Side-chain changes in a minibinder against a Streptomyces LexA repressor DNA-binding domain-containing protein

The starting design is a helical minibinder of 80 residues that rests its first, third and fourth helices against the target, a LexA repressor DNA-binding domain-containing protein from Streptomyces.

Target sequence: MLSRNSHARKAVVSLTERQARIVRSAREWVAEYGEAPSLRELAEAAGLSSPLSAHYQVQRMRERGVVVETRGRRSERCPNCGY

Starting design: SEEERREQLRWMRRAMLKAVAVLEKQEDPKERELGKKLKVLIAQGSGEETVQAFLNRLMELYKDDDERADEIMDKVYALP

This is the structural model for those sequences.
Amino acid sequence: MLSRNSHARKAVVSLTERQARIVRSAREWVAEYGEAPSLRELAEAAGLSSPLSAHYQVQRMRERGVVVETRGRRSERCPNCGY
Amino acid sequence: SEEERREQLRWMRRAMLKAVAVLEKQEDPKERELGKKLKVLIAQGSGEETVQAFLNRLMELYKDDDERADEIMDKVYALP
């Protein structure tokens, strides 16, 4: 029970439509450019004109165990800022 | 790069101001109160810590209501 196992037992990773779009856009970005997008690039690729929305959604997904990498979040300078 | 980081902070600050404006106009008094508190927060600081504190407060209010958070963000998105 591959995908249903993850759904039925553990933290249900039930992404909103917006969250799913963000995940897909991030994957496509990496496939095309070979590196993680910035928050600005991710917001634009996912059709979000608000960087706050992108940042919020990335953090909400992280809390649920879904990690979306962005370049700003790897900065040693601000591990708790994520930009 | 530091220039990219600073640009993202400016971009984020503009979005936070729009979010405050949206929250202050909601019918729910808890949302309006959050907007007032966030307005004070961003008036007192403008760095990375301010952005994180802003996000923490939003996540706290909407921790059990992702759909309402999305509605609020859609309203921010609609602002010019």

The binder's W11, M12 and A15 gather around target P51, while its L55, L58, M59, A69 and M73 surround target Y56. Nearby, binder D66 forms salt bridges with target R60 and R64, and binder D74 with target R18. All structures here are computer models, and the effects on binding are predicted from them, not measured. Each variant is made from the best design so far, called the template, and replaces it only if it ranks higher.

The first variant changes Y to I at position 62, in helix 3, where the tyrosine grazes target Y56 and R60. Its predicted affinity is lower than the template's. The variant cannot be placed reliably on the target, so contacts offer no explanation.

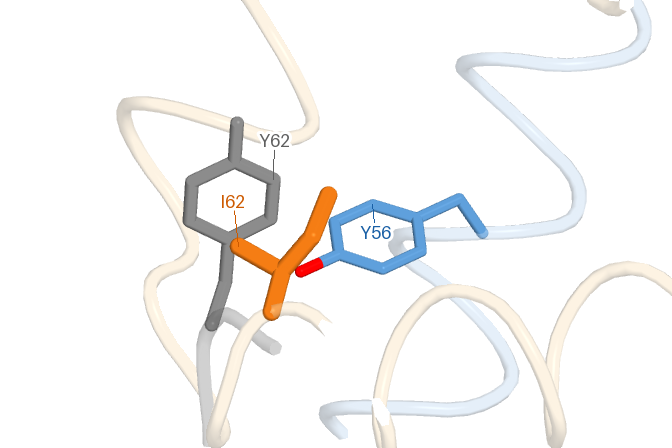
Y to I at position 62 beside target Y56, with the old side chain gray, the new one orange and target residues blue. Throughout, dashed lines are the polar contacts of just the one model drawn; the description keeps to bonds found in a majority of the models.

The next changes are Q to Y at position 8, in helix 1, and E to K at position 48, in helix 3. Q8 hydrogen-bonds to the backbone of target L39, and E48 lies against target Y83. The modelled interaction is about as strong as before, and the template stays. Y8 meets target L39 and hydrogen-bonds to target H55, while K48 has no steady partner, so gains and losses may cancel.

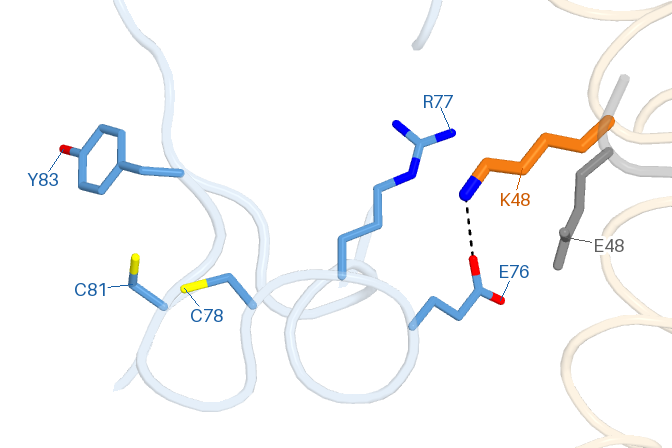
E to K at position 48, with target E76, R77 and Y83.

Another variant changes Q to F at position 8 and M to W at position 73, in helix 4. Q8 bonds to target L39, and M73 touches target L52, S53 and Y56. The pair merits a look because it is predicted to improve binding, and both changes enter the template. The binder shifts: F8 meets target P51, M16 reaches target L52, and D66 bonds to target Q19. W73 keeps the methionine's partners and may cover them more fully, though either change could supply the gain.

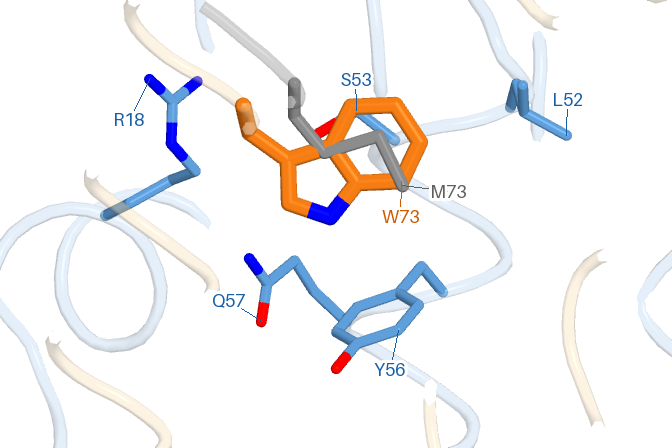
M to W at position 73, with target L52, S53 and Y56.

E to Y at position 4, in helix 1, comes with W to A at position 73. E4 now has no steady contact, whereas W73 covers target L52, S53 and Y56. These changes are expected to make binding weaker. Y4 finds no partner, and A73 only brushes target R18. Loss of the large ring's packing is the likely cause.

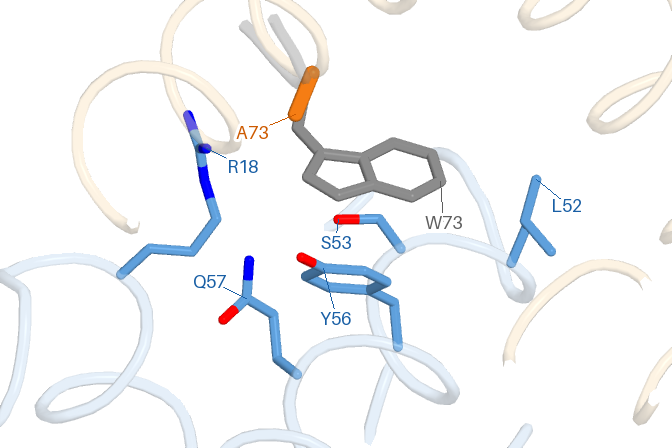
W to A at position 73, with target R18, L52, S53 and Y56.

W to M at position 11 alters a helix 1 residue lying against target R40 and P51. With this change, predicted affinity increases greatly, and M11 joins the template. The methionine touches P51 and adds no new partner, so the contacts leave the gain unexplained. A slim, flexible chain may simply fit here better than a rigid ring.

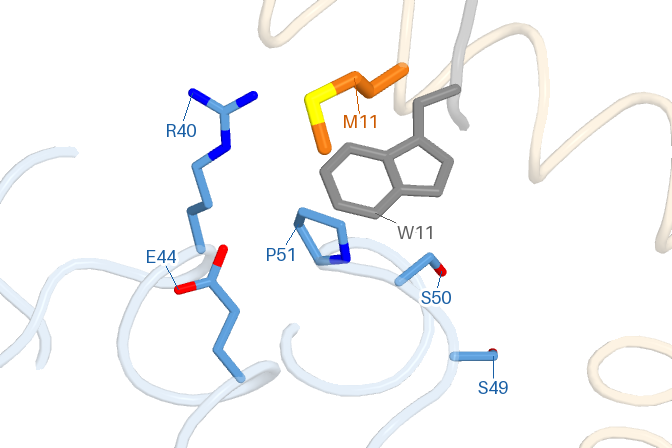
W to M at position 11, with target R40 and P51.

The following variant changes M to E at position 11 and L to Y at position 58, in helix 3. The old residues touch target P51 and Y56, respectively. Computed affinity is lower than the template's. Both contacts persist, and E11 adds a salt bridge to target R40. Polar groups in these largely nonpolar sites may cost more than the bridge returns.

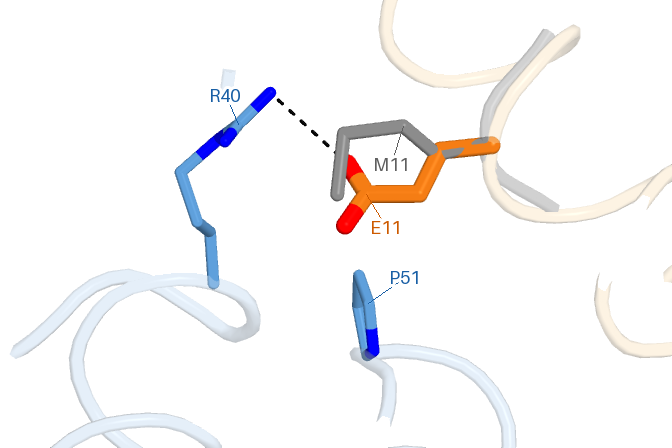
M to E at position 11, with target R40 and P51.

M to V at position 16, in helix 1, is paired with L to I at position 58. M16 rests on target L52, and L58 on target Y56. Relative to the template, the predicted interaction is much weaker. The new residues keep these partners, but binder M59 loses target R60. Valine and isoleucine branch near the backbone, which may disturb the helices or their fit.

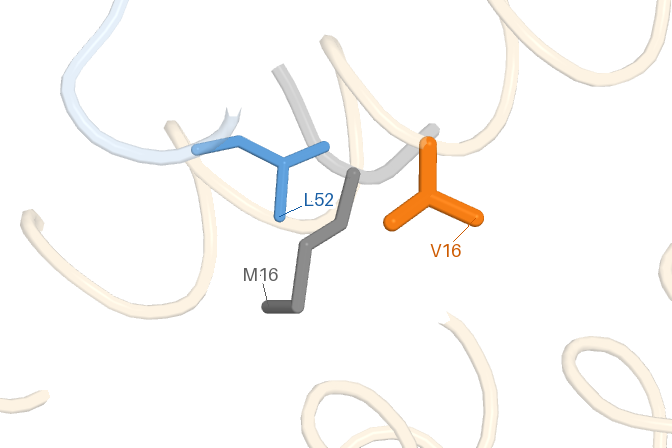
M to V at position 16, with target L52.

Next come M to Y at position 16 and Y to V at position 62, where M16 meets target L52 and Y62 skims target Y56 and R60. The combination is notable because it severely impairs predicted binding. No dependable bound arrangement emerges, and the effects of the two changes cannot be separated.

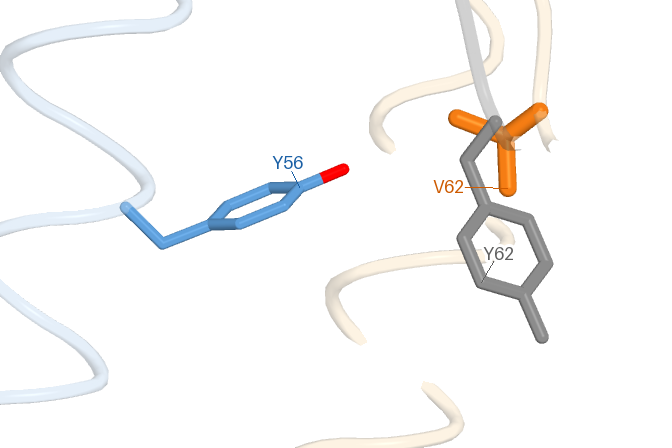
Y to V at position 62 near target Y56, with the variant laid onto the template's pose.

Within helix 3, L to Y at position 55 accompanies Y to W at position 62. L55 nestles against target L52, H55 and Y56, while Y62 lightly contacts target Y56 and R60. Adding these changes is expected to make binding far weaker. The binder's placement is again uncertain, although crowding by the larger side chains is plausible.

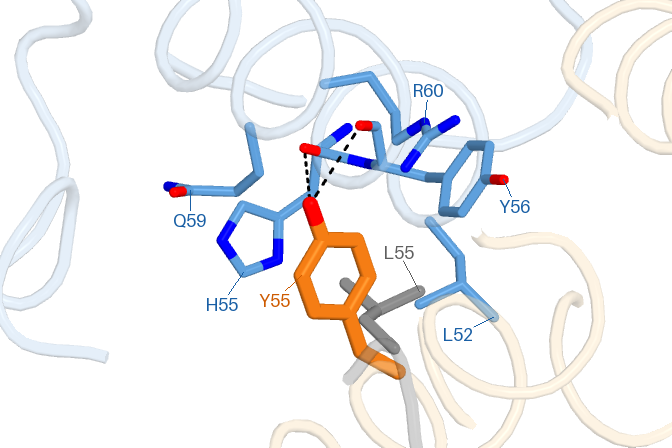
L to Y at position 55, with target L52, H55 and Y56.

Another variant changes L to K at position 55 and K to R at position 63, in a loop. L55 contacts target L52, H55 and Y56, and K63 has a backbone hydrogen bond with target R60. With these changes, affinity is predicted to decrease. K55 bonds to target H55 and Q59 but leaves Y56, and R63 pairs with target E63 while approaching the positive R60. Lost packing and charge repulsion could both contribute.

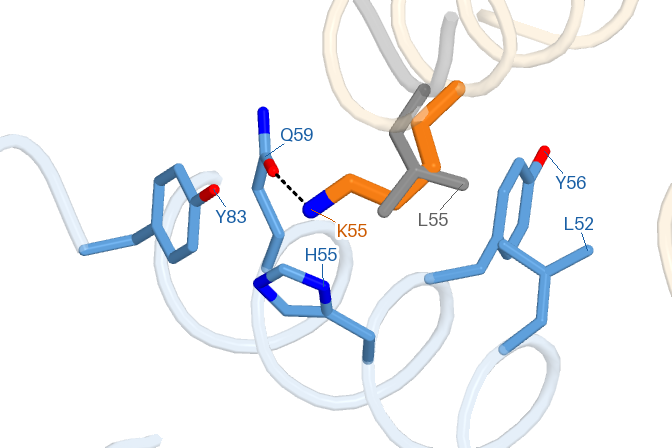
L to K at position 55, with target L52, H55, Y56 and Q59.

F to M at position 8 and W to H at position 73 replace the rings lying on target L39 and P51 and on target L52, S53 and Y56, respectively. The variant's modelled affinity is lower. M8 retains P51, while H73 touches target R18 and bonds to S53. The smaller ring no longer covers L52 or Y56, which probably accounts for part of the loss.

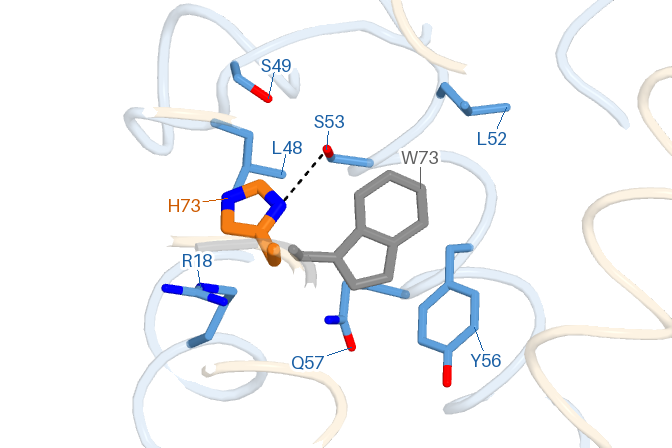
W to H at position 73, with target R18, L52, S53 and Y56.

F to Y at position 54, in helix 3, comes with Y to E at position 77, in helix 4. F54 grazes target L52, and Y77 leans on target L48 and S49. The predicted interaction is stronger than the template's, and both changes are carried forward. Y54 remains marginal, while E77 keeps the tyrosine's partners and adds a salt bridge to target R18. Binder K63 also gains a backbone hydrogen bond with target R64. The new charge pair is a plausible reason, though it is not tested alone.

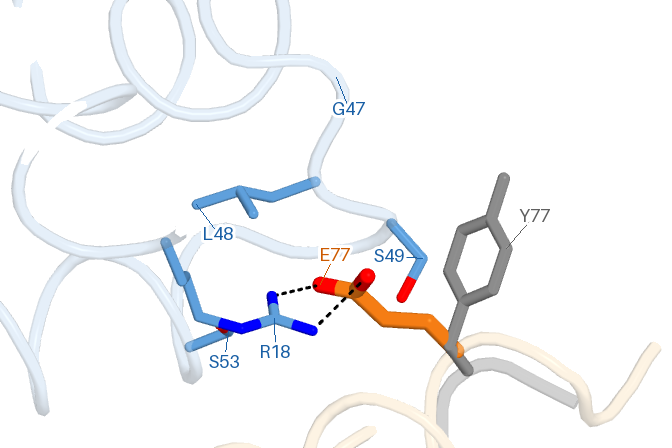
Y to E at position 77, with target R18, L48 and S49.

M to W at position 59 alters a helix 3 residue spanning target Y56, Q59, R60 and E63. The change is instructive because it impairs predicted binding by itself. W59 retains only R60 and E63, suggesting that the rigid ring cannot follow the surface as methionine does.

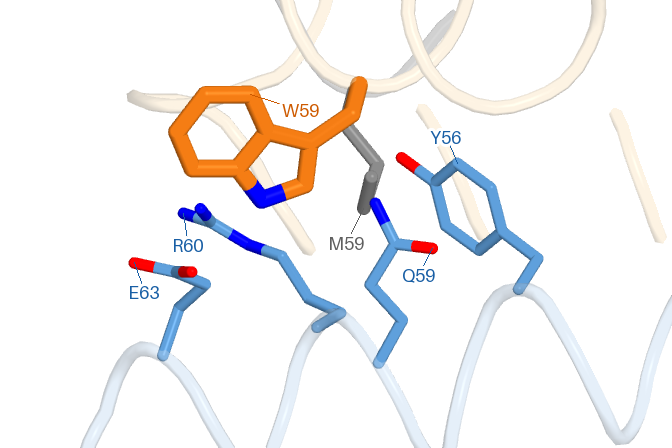
M to W at position 59, with target Y56, Q59, R60 and E63.

The next variant changes E to Y at position 48 and D to N at position 66, in helix 4. E48 brushes target Y83, and D66 bonds to target Q19 and bridges R60 and R64. These changes are expected to weaken binding. Y48 only skims target N80, and N66 has a hydrogen bond to R60 in place of the salt bridges. The missing negative charge is the likelier cause.

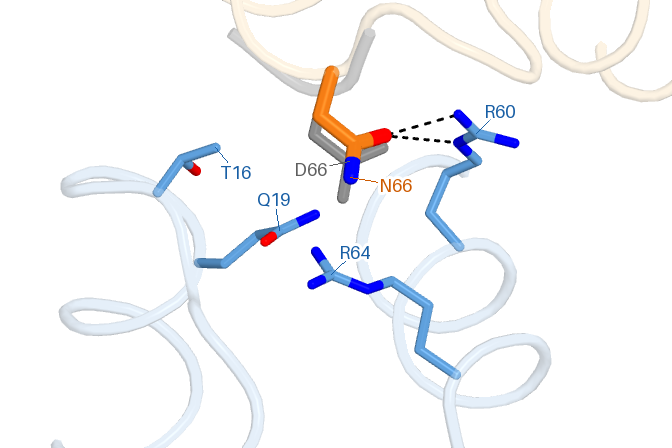
D to N at position 66, with target Q19, R60 and R64.

Q to I at position 52, in helix 3, is combined with E to S at position 77. Q52 hydrogen-bonds to target Q59, and E77 engages target R18, L48 and S49. Here predicted affinity stays about level, and the template is kept. I52 and S77 make only glancing contact with target H55 and S49, respectively. Binder D70 picks up a salt bridge to R18, which may compensate.

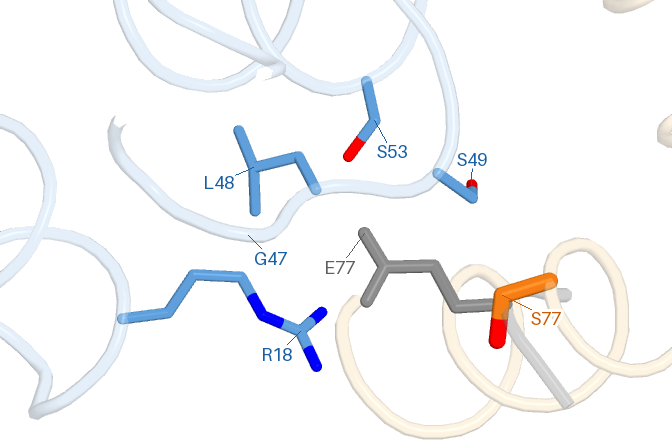
E to S at position 77, with target R18, L48 and S49.

D to L at position 66 and E to R at position 67 alter neighbors in helix 4. D66 engages target Q19, R60 and R64, and E67 rests on target T16. Computed affinity is lower than the template's. L66 touches both arginines without pairing with their charges, and R67 has no steady contact. A less acidic helix probably suits this basic patch poorly.

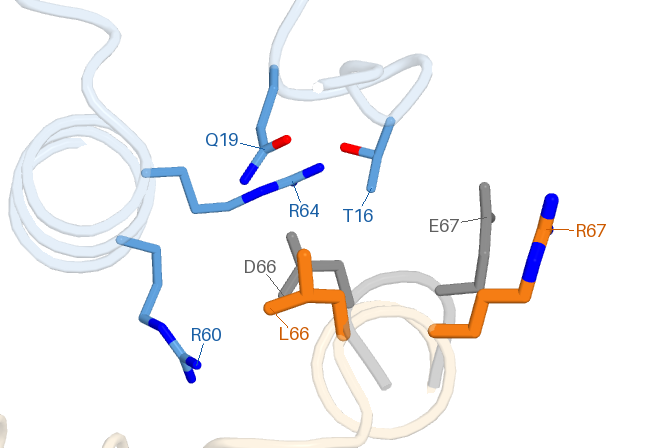
D to L at position 66 and E to R at position 67, with target T16, Q19, R60 and R64.

K to E at position 63 comes with W to G at position 73. K63 has a backbone bond with target R64, and W73 covers target L52, S53 and Y56. The modelled interaction becomes much weaker. E63 keeps the backbone bond and adds another with target R60, but G73 merely grazes target R18, and binder L55 loses target L52. Removing the ring likely dominates, and glycine may also loosen the helix.

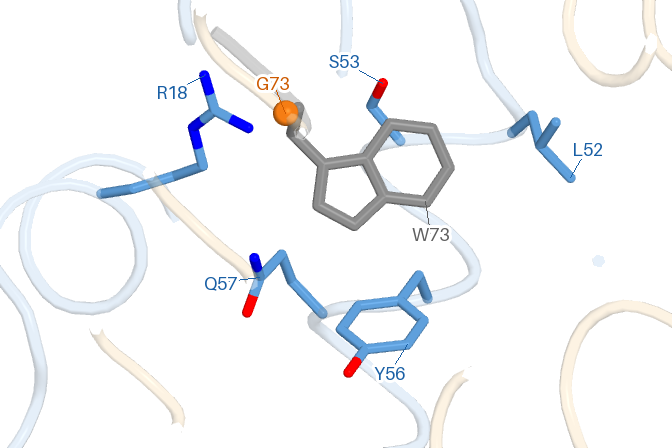
W to G at position 73, with target R18, L52, S53 and Y56.

Another variant changes E to S at position 48 and A to T at position 69, in helix 4. E48 skims target Y83, and A69 sits against target Y56. The pair deserves attention because it impairs predicted binding. S48 has no steady partner, T69 still meets Y56, and binder D66 loses its bond to target Q19. The larger threonine may nudge the helix, though the contacts do not settle the cause.

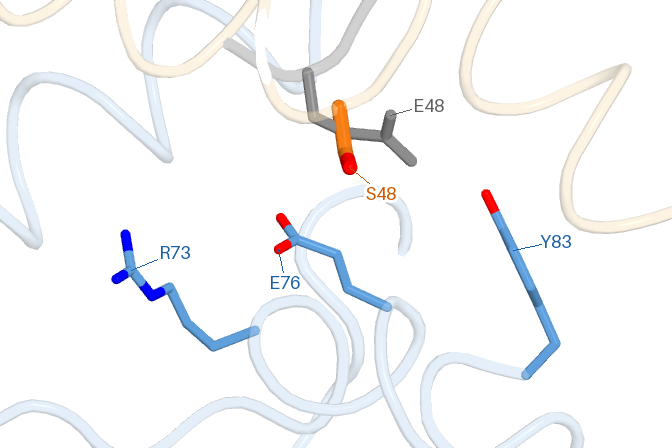
E to S at position 48, with target R73, E76 and Y83.

D to Q at position 66 and E to S at position 77 replace the acids paired with target R60 and R64 and with target R18, respectively. Together they are expected to make binding weaker. Q66 bonds to target Q19, S77 bonds to target S49, and binder D70 again takes up R18. Since S77 appears in an earlier variant with little net effect, the lost charge at position 66 is the likelier reason.

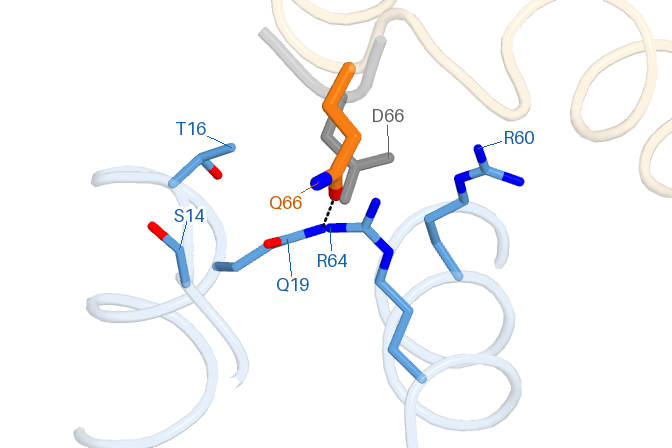
D to Q at position 66, with target T16, Q19, R60 and R64.

The best design of the series carries Q to F at position 8, W to M at position 11, F to Y at position 54, M to W at position 73 and Y to E at position 77. It is predicted to bind far better than the starting design, and its interface is modelled with confidence.

Final design: SEEERREFLRMMRRAMLKAVAVLEKQEDPKERELGKKLKVLIAQGSGEETVQAYLNRLMELYKDDDERADEIWDKVEALP

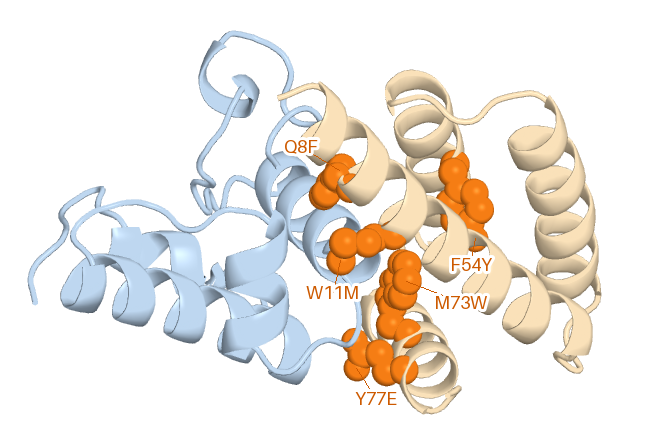
The whole final complex, with the target pale blue, the binder pale orange and side chains that differ from the start as orange spheres.

The predictions favor a binder that covers target P51, L52 and Y56 with closely fitted nonpolar side chains. The clearest preferences, each tested alone, are for methionine over tryptophan at binder positions 11 and 59. Position 73 appears to want tryptophan, since every variant that replaces it with a smaller residue fares worse. Binder F8, M12, M16, L55, L58 and a small A69 complete this surface, although their individual contributions are not isolated. Binder Y62 is best retained despite its light contact, because no variant lacking it can be placed reliably.

Around this surface, the predictions favor acids facing the target's arginines, above all binder D66 against target R60 and R64. Binder D74 and E77 pair with target R18, though E77 seems replaceable. The models argue against neutralizing position 66 and, less directly, against charges at positions 11 and 55 or branching near the backbone at positions 16, 58 and 69. An added salt bridge or hydrogen bond does not by itself ensure tighter predicted binding.